# Substitutions in a nanobody designed against YobA

The target was the Burkholderiaceae protein YobA.

Target sequence: MLCAAALFVAQSAGAHVFPSQREPAAGSTVSAPAQVTITFDGPLEPAFSTLTVTDAAGKPVSAGNASIDAQQPDVISAPLRALAAGHYTVHWVAVASDGHRTHGDYSFDVK

Starting nanobody, numbered sequentially along the chain: QVQLVESGGGLVQAGGSLRLSCAASGFTVEVWRMEWYRQAPGKEREGLAYIGIGGHGTRYADSVKGRFTISRDNAKNTVYLQMNSLKPEDTAVYYCNVVMADEDGWEVEYWGQGTQVTVSA

Co-folded model of the target and the binder:
Amino acid sequence: MLCAAALFVAQSAGAHVFPSQREPAAGSTVSAPAQVTITFDGPLEPAFSTLTVTDAAGKPVSAGNASIDAQQPDVISAPLRALAAGHYTVHWVAVASDGHRTHGDYSFDVK
Amino acid sequence: QVQLVESGGGLVQAGGSLRLSCAASGFTVEVWRMEWYRQAPGKEREGLAYIGIGGHGTRYADSVKGRFTISRDNAKNTVYLQMNSLKPEDTAVYYCNVVMADEDGWEVEYWGQGTQVTVSA
């Protein structure tokens, strides 16, 4: 006999997703990239997951909205404007398919 | 308070095996991402493997894929790294860590102290 109690416990055990790969890597110094890509350790909810990039003054440098390819639901990317040499911060919000939300920041430098 | 304590390191001949343990306290290993890293003298810290939350599975760095296996014993709140076919190049301090979200949802990491593995030719 499976009952209503099982429906929440099984769902809540799923959970938070975290970055497993970042391009550019956190703390790296790279030639100006055309985009930022984060691969998570589980699938993202496209409607609520976001990715933005700001320069050292805090101004947005994205060239368009972040997107998630339906064929790669664990990957989010955002296109960038042409970046000058400097320090950049990536801001991400990840919502897992069961609704758990995580967020974080990391940086990279452009030479 | 989150703590991670690695054990099981030591001296082993090339071709041998070791199993490292990461005993966790202050959190439940089942519900968070657990990782193994290593750092050899004069080199940058290298990520080796992680075991994801629930059914998200495991991932391995190419340098250890097929030789190392990460596993989790939820009853003992412990994560393992089974290391087979060891090479002198595997000599390093091995660290476990946990990736968690705090009460506001921010990503945070905690690290163990490390355990030395030395592989002799």
């Amino acid at each position: 006999m499976l009952c209503a109690a099982a429906l929440f416990v099984a769902q809540s055990a799923g959970a938070h997703v975290f970055p497993s790969q970042r391009e550019p890597a956190a703390g790296s110094t790279v030639s100006a990239p055309a985009q930022v890509t984060i691969t998570f350790d589980g699938p993202l909810e496209p409607a609520f997951s976001t990715l933005t990039v700001t320069d050292a003054a805090g101004k947005p440098v994205s060239a368009g909205n972040a997107s998630i390819d339906a064929q790669q639901p664990d990957v989010i990317s955002a296109p960038l404007r042409a970046l000058a040499a400097g320090h950049y911060t990536v801001h991400w919000v990840a919502v897992a398919s069961d609704g758990h939300r995580t967020h974080g920041d990391y940086s990279f430098d452009v030479k | 308070q989150v703590q991670l304590v690695e054990s099981g390191g030591g001296l082993v001949q090339a071709g041998g095996s070791l199993r490292l343990s990461c005993a966790a306290s202050g959190f439940t290993v089942e519900v968070w991402r657990m990782e193994w890293y290593r750092q050899a003298p004069g080199k940058e810290r290298e990520g080796l493997a992680y075991i994801g939350i629930g059914g998200h599975g495991t991932r391995y760095a190419d340098s250890v894929k097929g030789r190392f296996t990460i596993s989790r014993d939820n009853a003992k709140n412990t994560v393992y790294l089974q290391m087979n076919s060891l090479k002198p190049e595997d000599t390093a301090v091995y660290y476990c860590n946990v990736v968690m979200a705090d009460e506001d949802g921010w990503e945070v990491e905690y690290w163990g102290q490390g355990t030395q593995v030395t592989v002799s030719a």

All structures and binding outcomes below were computed, and none was measured in an experiment.

## Design 1: V99Y/W106L/E107M

These substitutions fell in the binder's CDR3 loop. V99 had rested against target F18, and W106 against target H103, G104 and D105. E107 had touched target F18 and W92, formed a salt bridge with R22 and shared a backbone hydrogen bond with H103.

The result was a large predicted loss, and the complex could not be modelled reliably. Methionine cannot form a salt bridge and leucine offers less surface than tryptophan, so either may have contributed.

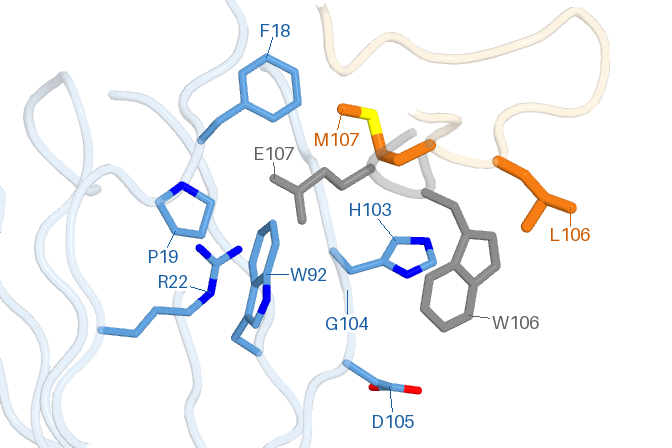
E107M and W106L are overlaid on the earlier pose near target F18, R22, W92 and H103, with old side chains gray, new ones orange and target residues blue. Throughout, dashed lines are the polar contacts of just the one model drawn; only those that persist from model to model count as bonds in the text.

## Design 2: Y50R/I53P/A101S

In the binder's CDR2, Y50 had leaned on target S20 and D41, while I53 had grazed target A13, G14 and A15. Binder A101 had touched target F18.

This design underperformed the start badly in silico, and its placement was uncertain. Arginine might have paired with target D41, but binder R33 already did so, perhaps leaving little use for another positive charge.

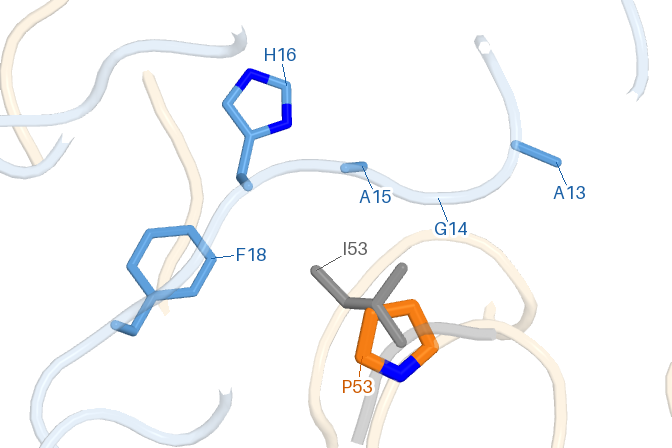
I53P is overlaid on the earlier pose beside target A13, G14 and A15.

## Design 3: Y50K/A101V/D104Y

Lysine replaced the binder tyrosine beside target S20 and D41, and valine the alanine against target F18. Binder D104 had made a hydrogen bond to target H103 involving the backbone.

By the score, the design was far inferior to the start, with no dependable pose. Like arginine, lysine exchanged a flat ring for a flexible, charged chain, which may have fitted this surface poorly.

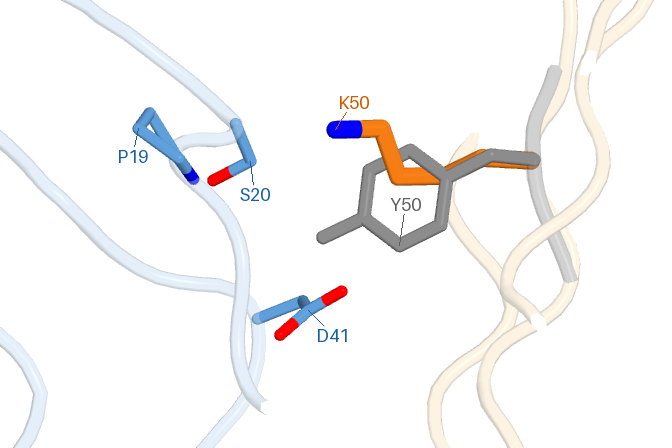
Y50K is overlaid on the earlier pose near target P19, S20 and D41.

## Design 4: Y50R/A101L/D104E

The same binder positions, facing target S20 and D41, F18, and H103 respectively, received a different combination.

A large predicted loss followed, and the binding geometry was unresolved. Keeping the negative charge at binder position 104 was not enough in this company. Leucine may also have been too big for the space alanine had occupied.

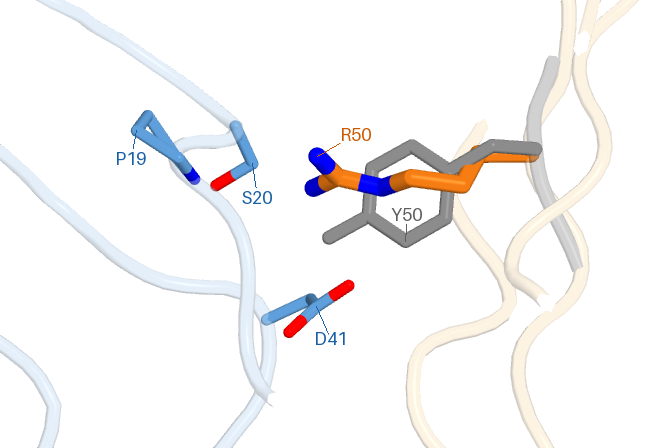
Y50R is overlaid on the earlier pose beside target S20 and D41.

## Design 5: Y50S/I53W/W106H

Two binder rings shrank: Y50, against target S20 and D41, and W106, over target H103 to D105. I53, lightly touching target A13 to A15, grew.

The design was far inferior by the score and yielded no trustworthy pose. The smaller side chains plausibly gave up packing that a tryptophan at the edge could not replace.

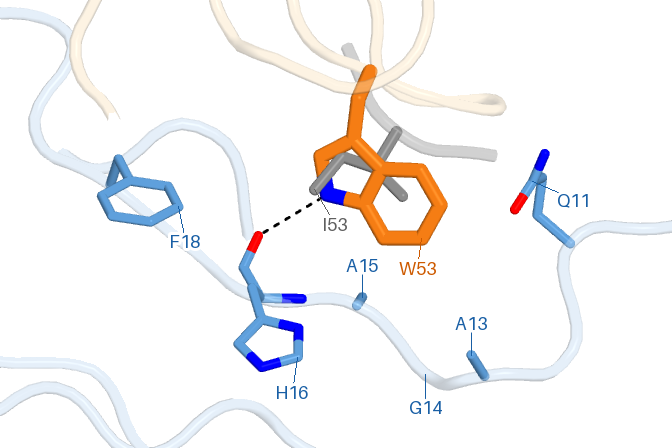
I53W is shown near target A13, G14, A15 and H16.

## Design 6: Y50L/M100G/W106Y

Binder Y50 had contacted target S20 and D41, M100 had only brushed target F18, and W106 had covered target H103 to D105.

In silico, this combination greatly underperformed the start, and its new contacts could not be established. Leucine removed an aromatic ring and glycine may have loosened CDR3, but no single substitution could be blamed.

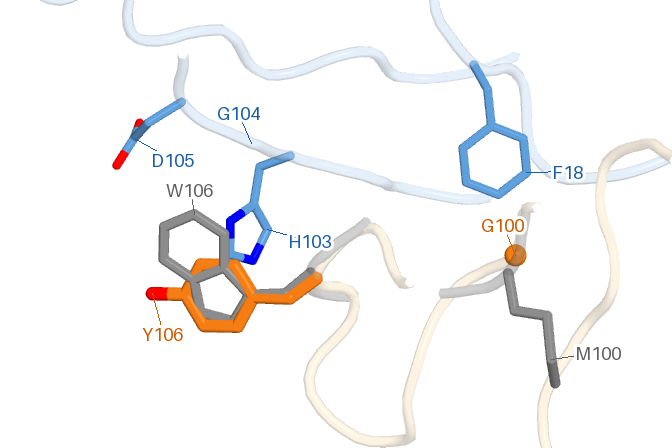
W106Y and M100G are overlaid on the earlier pose near target F18, H103, G104 and D105.

## Design 7: Y50L/M100L/G105T

Leucines replaced binder Y50, beside target S20 and D41, and M100, at the fringe of target F18. Binder G105 had shared a backbone-to-backbone hydrogen bond with target H103.

The predicted loss was large, without a credible pose. Glycine allows backbone angles that branched threonine resists, so the loop may have struggled to keep that bond.

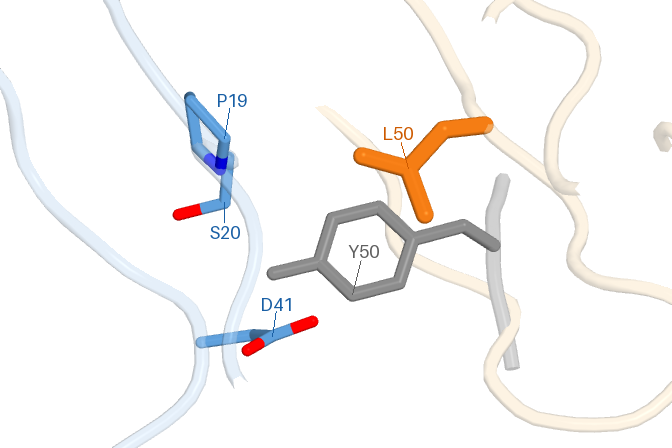
Y50L is shown beside target P19, S20 and D41.

## Design 8: I53L/G105L/W106L

Binder I53 had skimmed target A13 to A15, G105 had bonded to the backbone of target H103, and W106 had lain along target H103 to D105.

Although Y50 was intact, the design proved far inferior by the score, and no reliable arrangement emerged. Adding bulk at binder position 105 while removing the neighbouring ring may have disturbed the fit against the target strand.

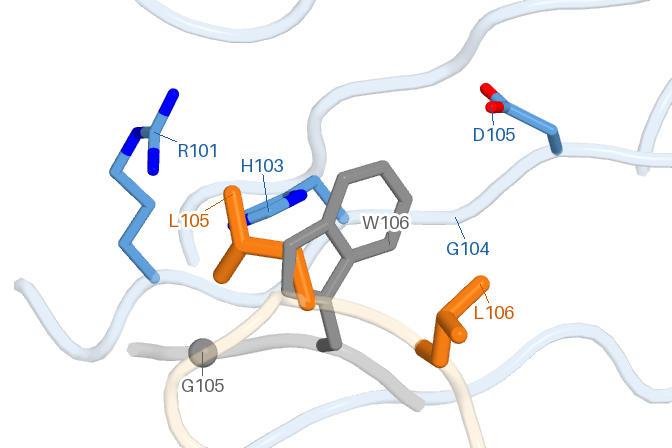
G105L and W106L are overlaid on the earlier pose near target R101, H103, G104 and D105.

## Design 9: A101L/D104Y/W106F

Within the binder's CDR3, A101 had met target F18, D104 had bonded to target H103, and W106 had rested on target H103 to D105.

This too brought a large predicted loss and an uncertain pose. Phenylalanine kept an aromatic ring, though one unable to donate a hydrogen bond, and the other substitutions may have crowded the loop.

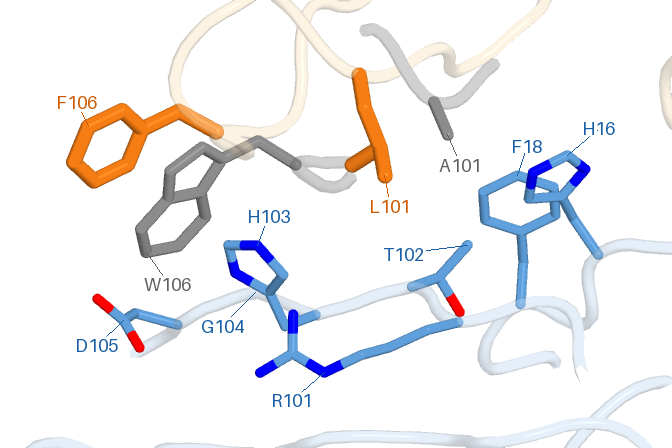
A101L and W106F are overlaid on the earlier pose near target F18 and R101 to D105.

## Design 10: W106Y/V108L/E109T

Binder W106 had lain against target H103, G104 and D105, whereas V108 and E109 had made no lasting contact with the target.

The design outperformed the start in silico and became the best design so far, with all three substitutions carried forward. Binder Y106 still touched target H103 and G104 and now formed a hydrogen bond with D105. Binder L108 and T109 stayed out of contact, while I53 settled against target G14.

Tyrosine's hydroxyl suits an aspartate partner, a plausible source of the gain, although its effect was not isolated. W106Y had also appeared in design 6, which suggests that the accompanying substitutions caused that loss.

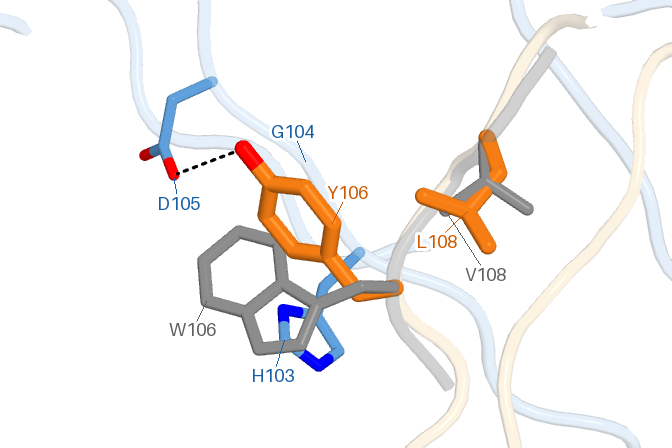
W106Y and V108L are shown with target H103, G104 and D105.

## Design 11: V31I/I53L/E107A

In design 10, binder V31 of CDR1 had touched target A13, and I53 had touched target G14 and A15. Binder E107 had contacted target F18, W92 and H103 and paired with R22.

Against that design, the outcome was a predicted loss. Binder I31 still met target A13, while L53 kept only G14. Binder A107 preserved the packing and backbone bond but lost the salt bridge to target R22. That missing charge pair was the likeliest explanation.

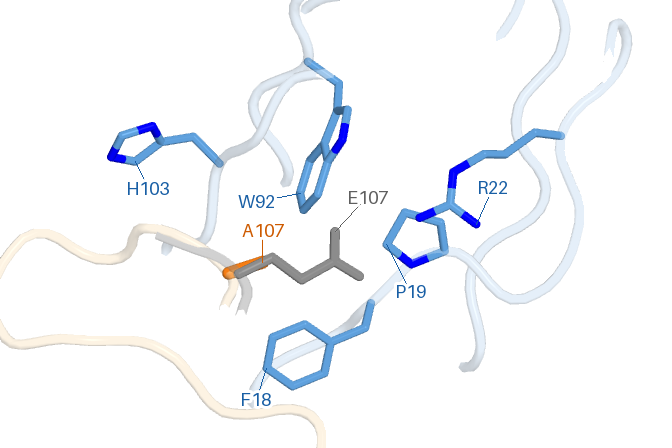
E107A is shown among target F18, R22, W92 and H103.

## Design 12: Y50L/V99F/Y106V

Binder Y50 had adjoined target S20 and D41, and V99 target F18. Binder Y106 had touched target H103 and G104 and bonded to D105.

The design fell far below design 10 by the score and could not be placed with confidence. Valine has no hydroxyl for target D105, and phenylalanine may have crowded target F18, as tyrosine may have in design 1.

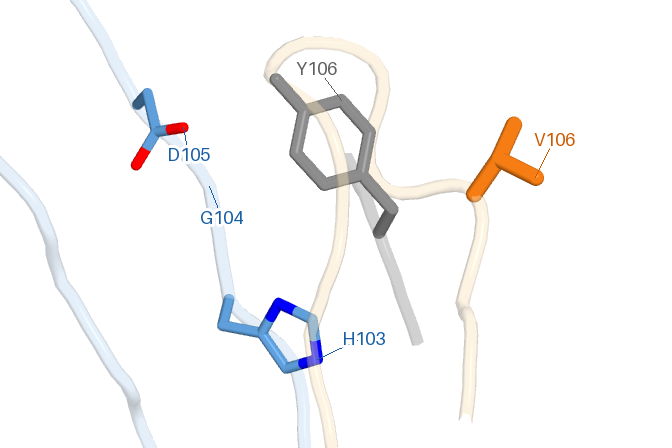
Y106V is shown beside target H103, G104 and D105.

## Design 13: Y50N/M100F/G105Y

Asparagine replaced the binder ring against target S20 and D41. Aromatics replaced binder M100, marginally touching target F18, and G105, the backbone partner of target H103.

Relative to design 10, there was a large predicted loss, with the pose undetermined. Tyrosine may have been too bulky where the two backbones met, though losing Y50 could equally have been responsible.

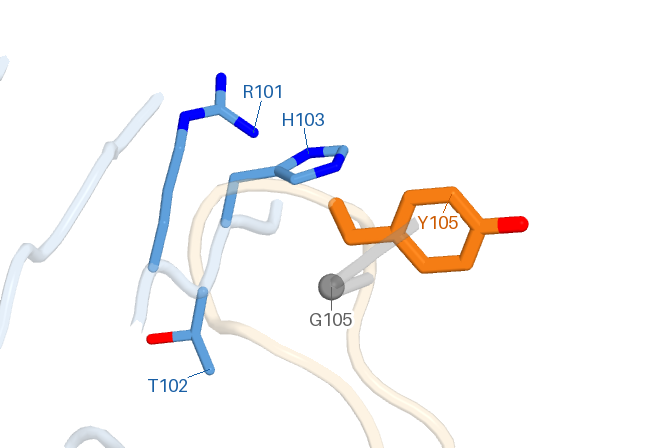
G105Y is overlaid on the earlier pose near target R101, T102 and H103.

## Design 14: Y50S/V99F/Y106N

These substitutions altered binder Y50 at target S20 and D41, V99 at target F18, and Y106 along target H103 to D105.

The design underperformed design 10 by a wide margin in silico, leaving no reliable contacts to inspect. Serine and asparagine can form hydrogen bonds, but probably lacked the reach and packing surface of the tyrosines.

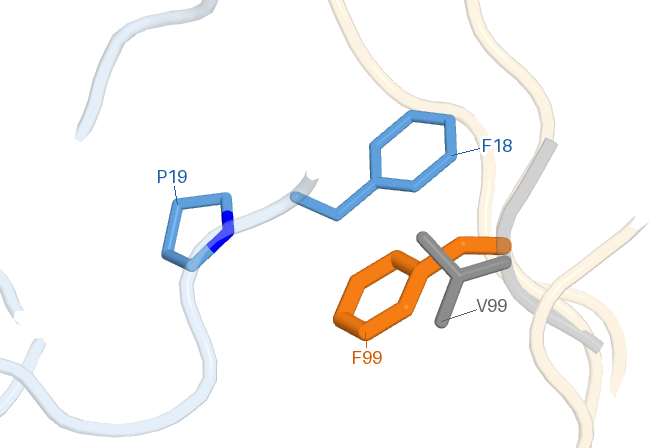
V99F is overlaid on the earlier pose beside target F18 and P19.

## Design 15: T28D/A49T/I53G

Neither binder T28 in CDR1 nor A49 in the framework had touched the target consistently. Binder I53 had rested on target G14 and A15.

This design was superior to design 10 by the score, and its three substitutions were carried forward in the new best design so far. None of the new residues made persistent target contact, so the contacts did not explain the predicted gain. The packing of I53 appeared dispensable.

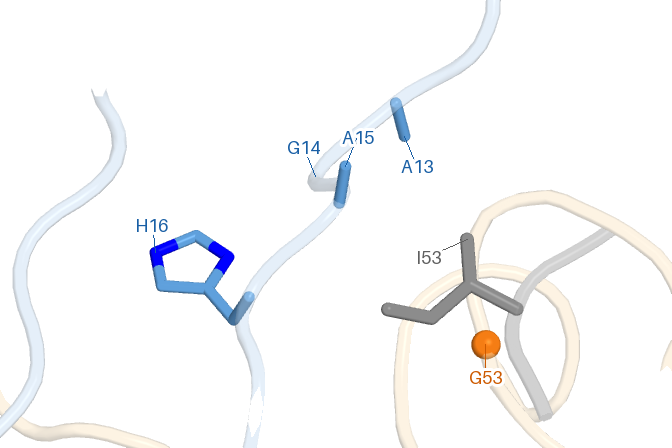
I53G is shown near target A13, G14, A15 and H16.

## Design 16: V31Q/V99I/G105S

In design 15, binder V31 had lacked a stable target contact, V99 had touched target F18, and G105 had bonded to the backbone of target H103.

The substitutions produced a predicted loss, and design 15 was retained. Binder Q31 remained out of contact and I99 still met target F18. Binder S105 kept the H103 bond and added one to the backbone of target R101, but binder A101 lost its contact with F18. Even slightly larger side chains may therefore have shifted CDR3, at a cost the new bond did not repay.

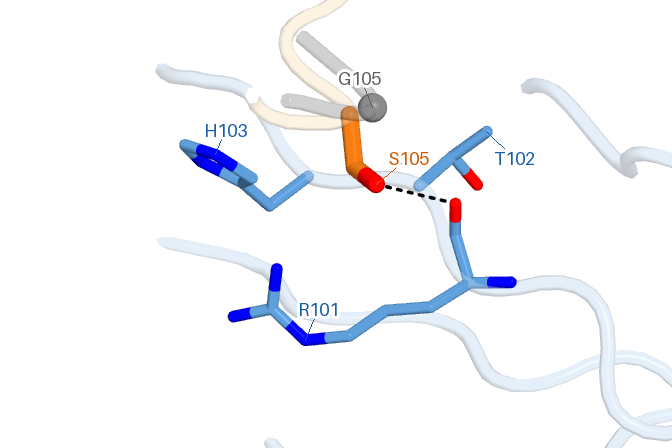
G105S is shown beside target R101, T102 and H103.

## What the predictions favor against YobA

The best overall was design 15, carrying T28D/A49T/I53G/W106Y/V108L/E109T. It was far superior to the start by the score, although its interface was modelled with only moderate confidence.

Final sequence: QVQLVESGGGLVQAGGSLRLSCAASGFDVEVWRMEWYRQAPGKEREGLTYIGGGGHGTRYADSVKGRFTISRDNAKNTVYLQMNSLKPEDTAVYYCNVVMADEDGYELTYWGQGTQVTVSA

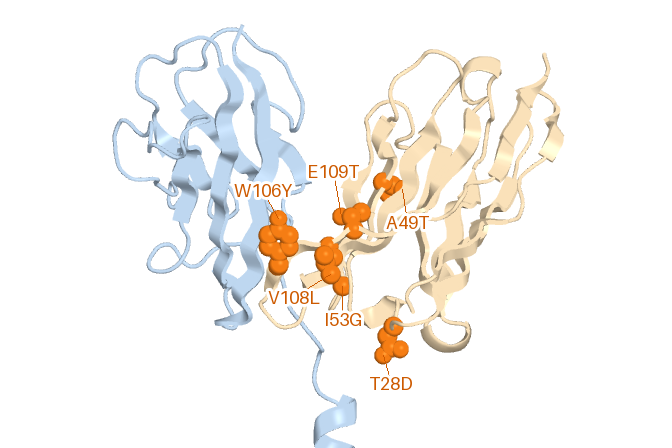
The final complex is shown with the target pale blue, the binder pale orange and the substituted side chains as orange spheres.

The predictions favor surrounding target F18 with binder W32, R33, E107 and the small nonpolar V99 and A101, with W32 also covering target H16. They favor opposite charges across the interface: binder R33 for target D41, and binder E107 for target R22. Along the target strand, they favor binder D104, G105 and E107 bonding to H103, with a tyrosine at binder position 106 reaching target D105. Binder Y50 is best kept against target S20 and D41, since every design replacing it suffered a large predicted loss, while binder position 53 needs no side chain.

The changes to avoid are added bulk at binder positions 99, 101 and 105, removal of the rings at 50 and 106, and loss of the charge at 107. Because substitutions always came in groups, these preferences remain inferences.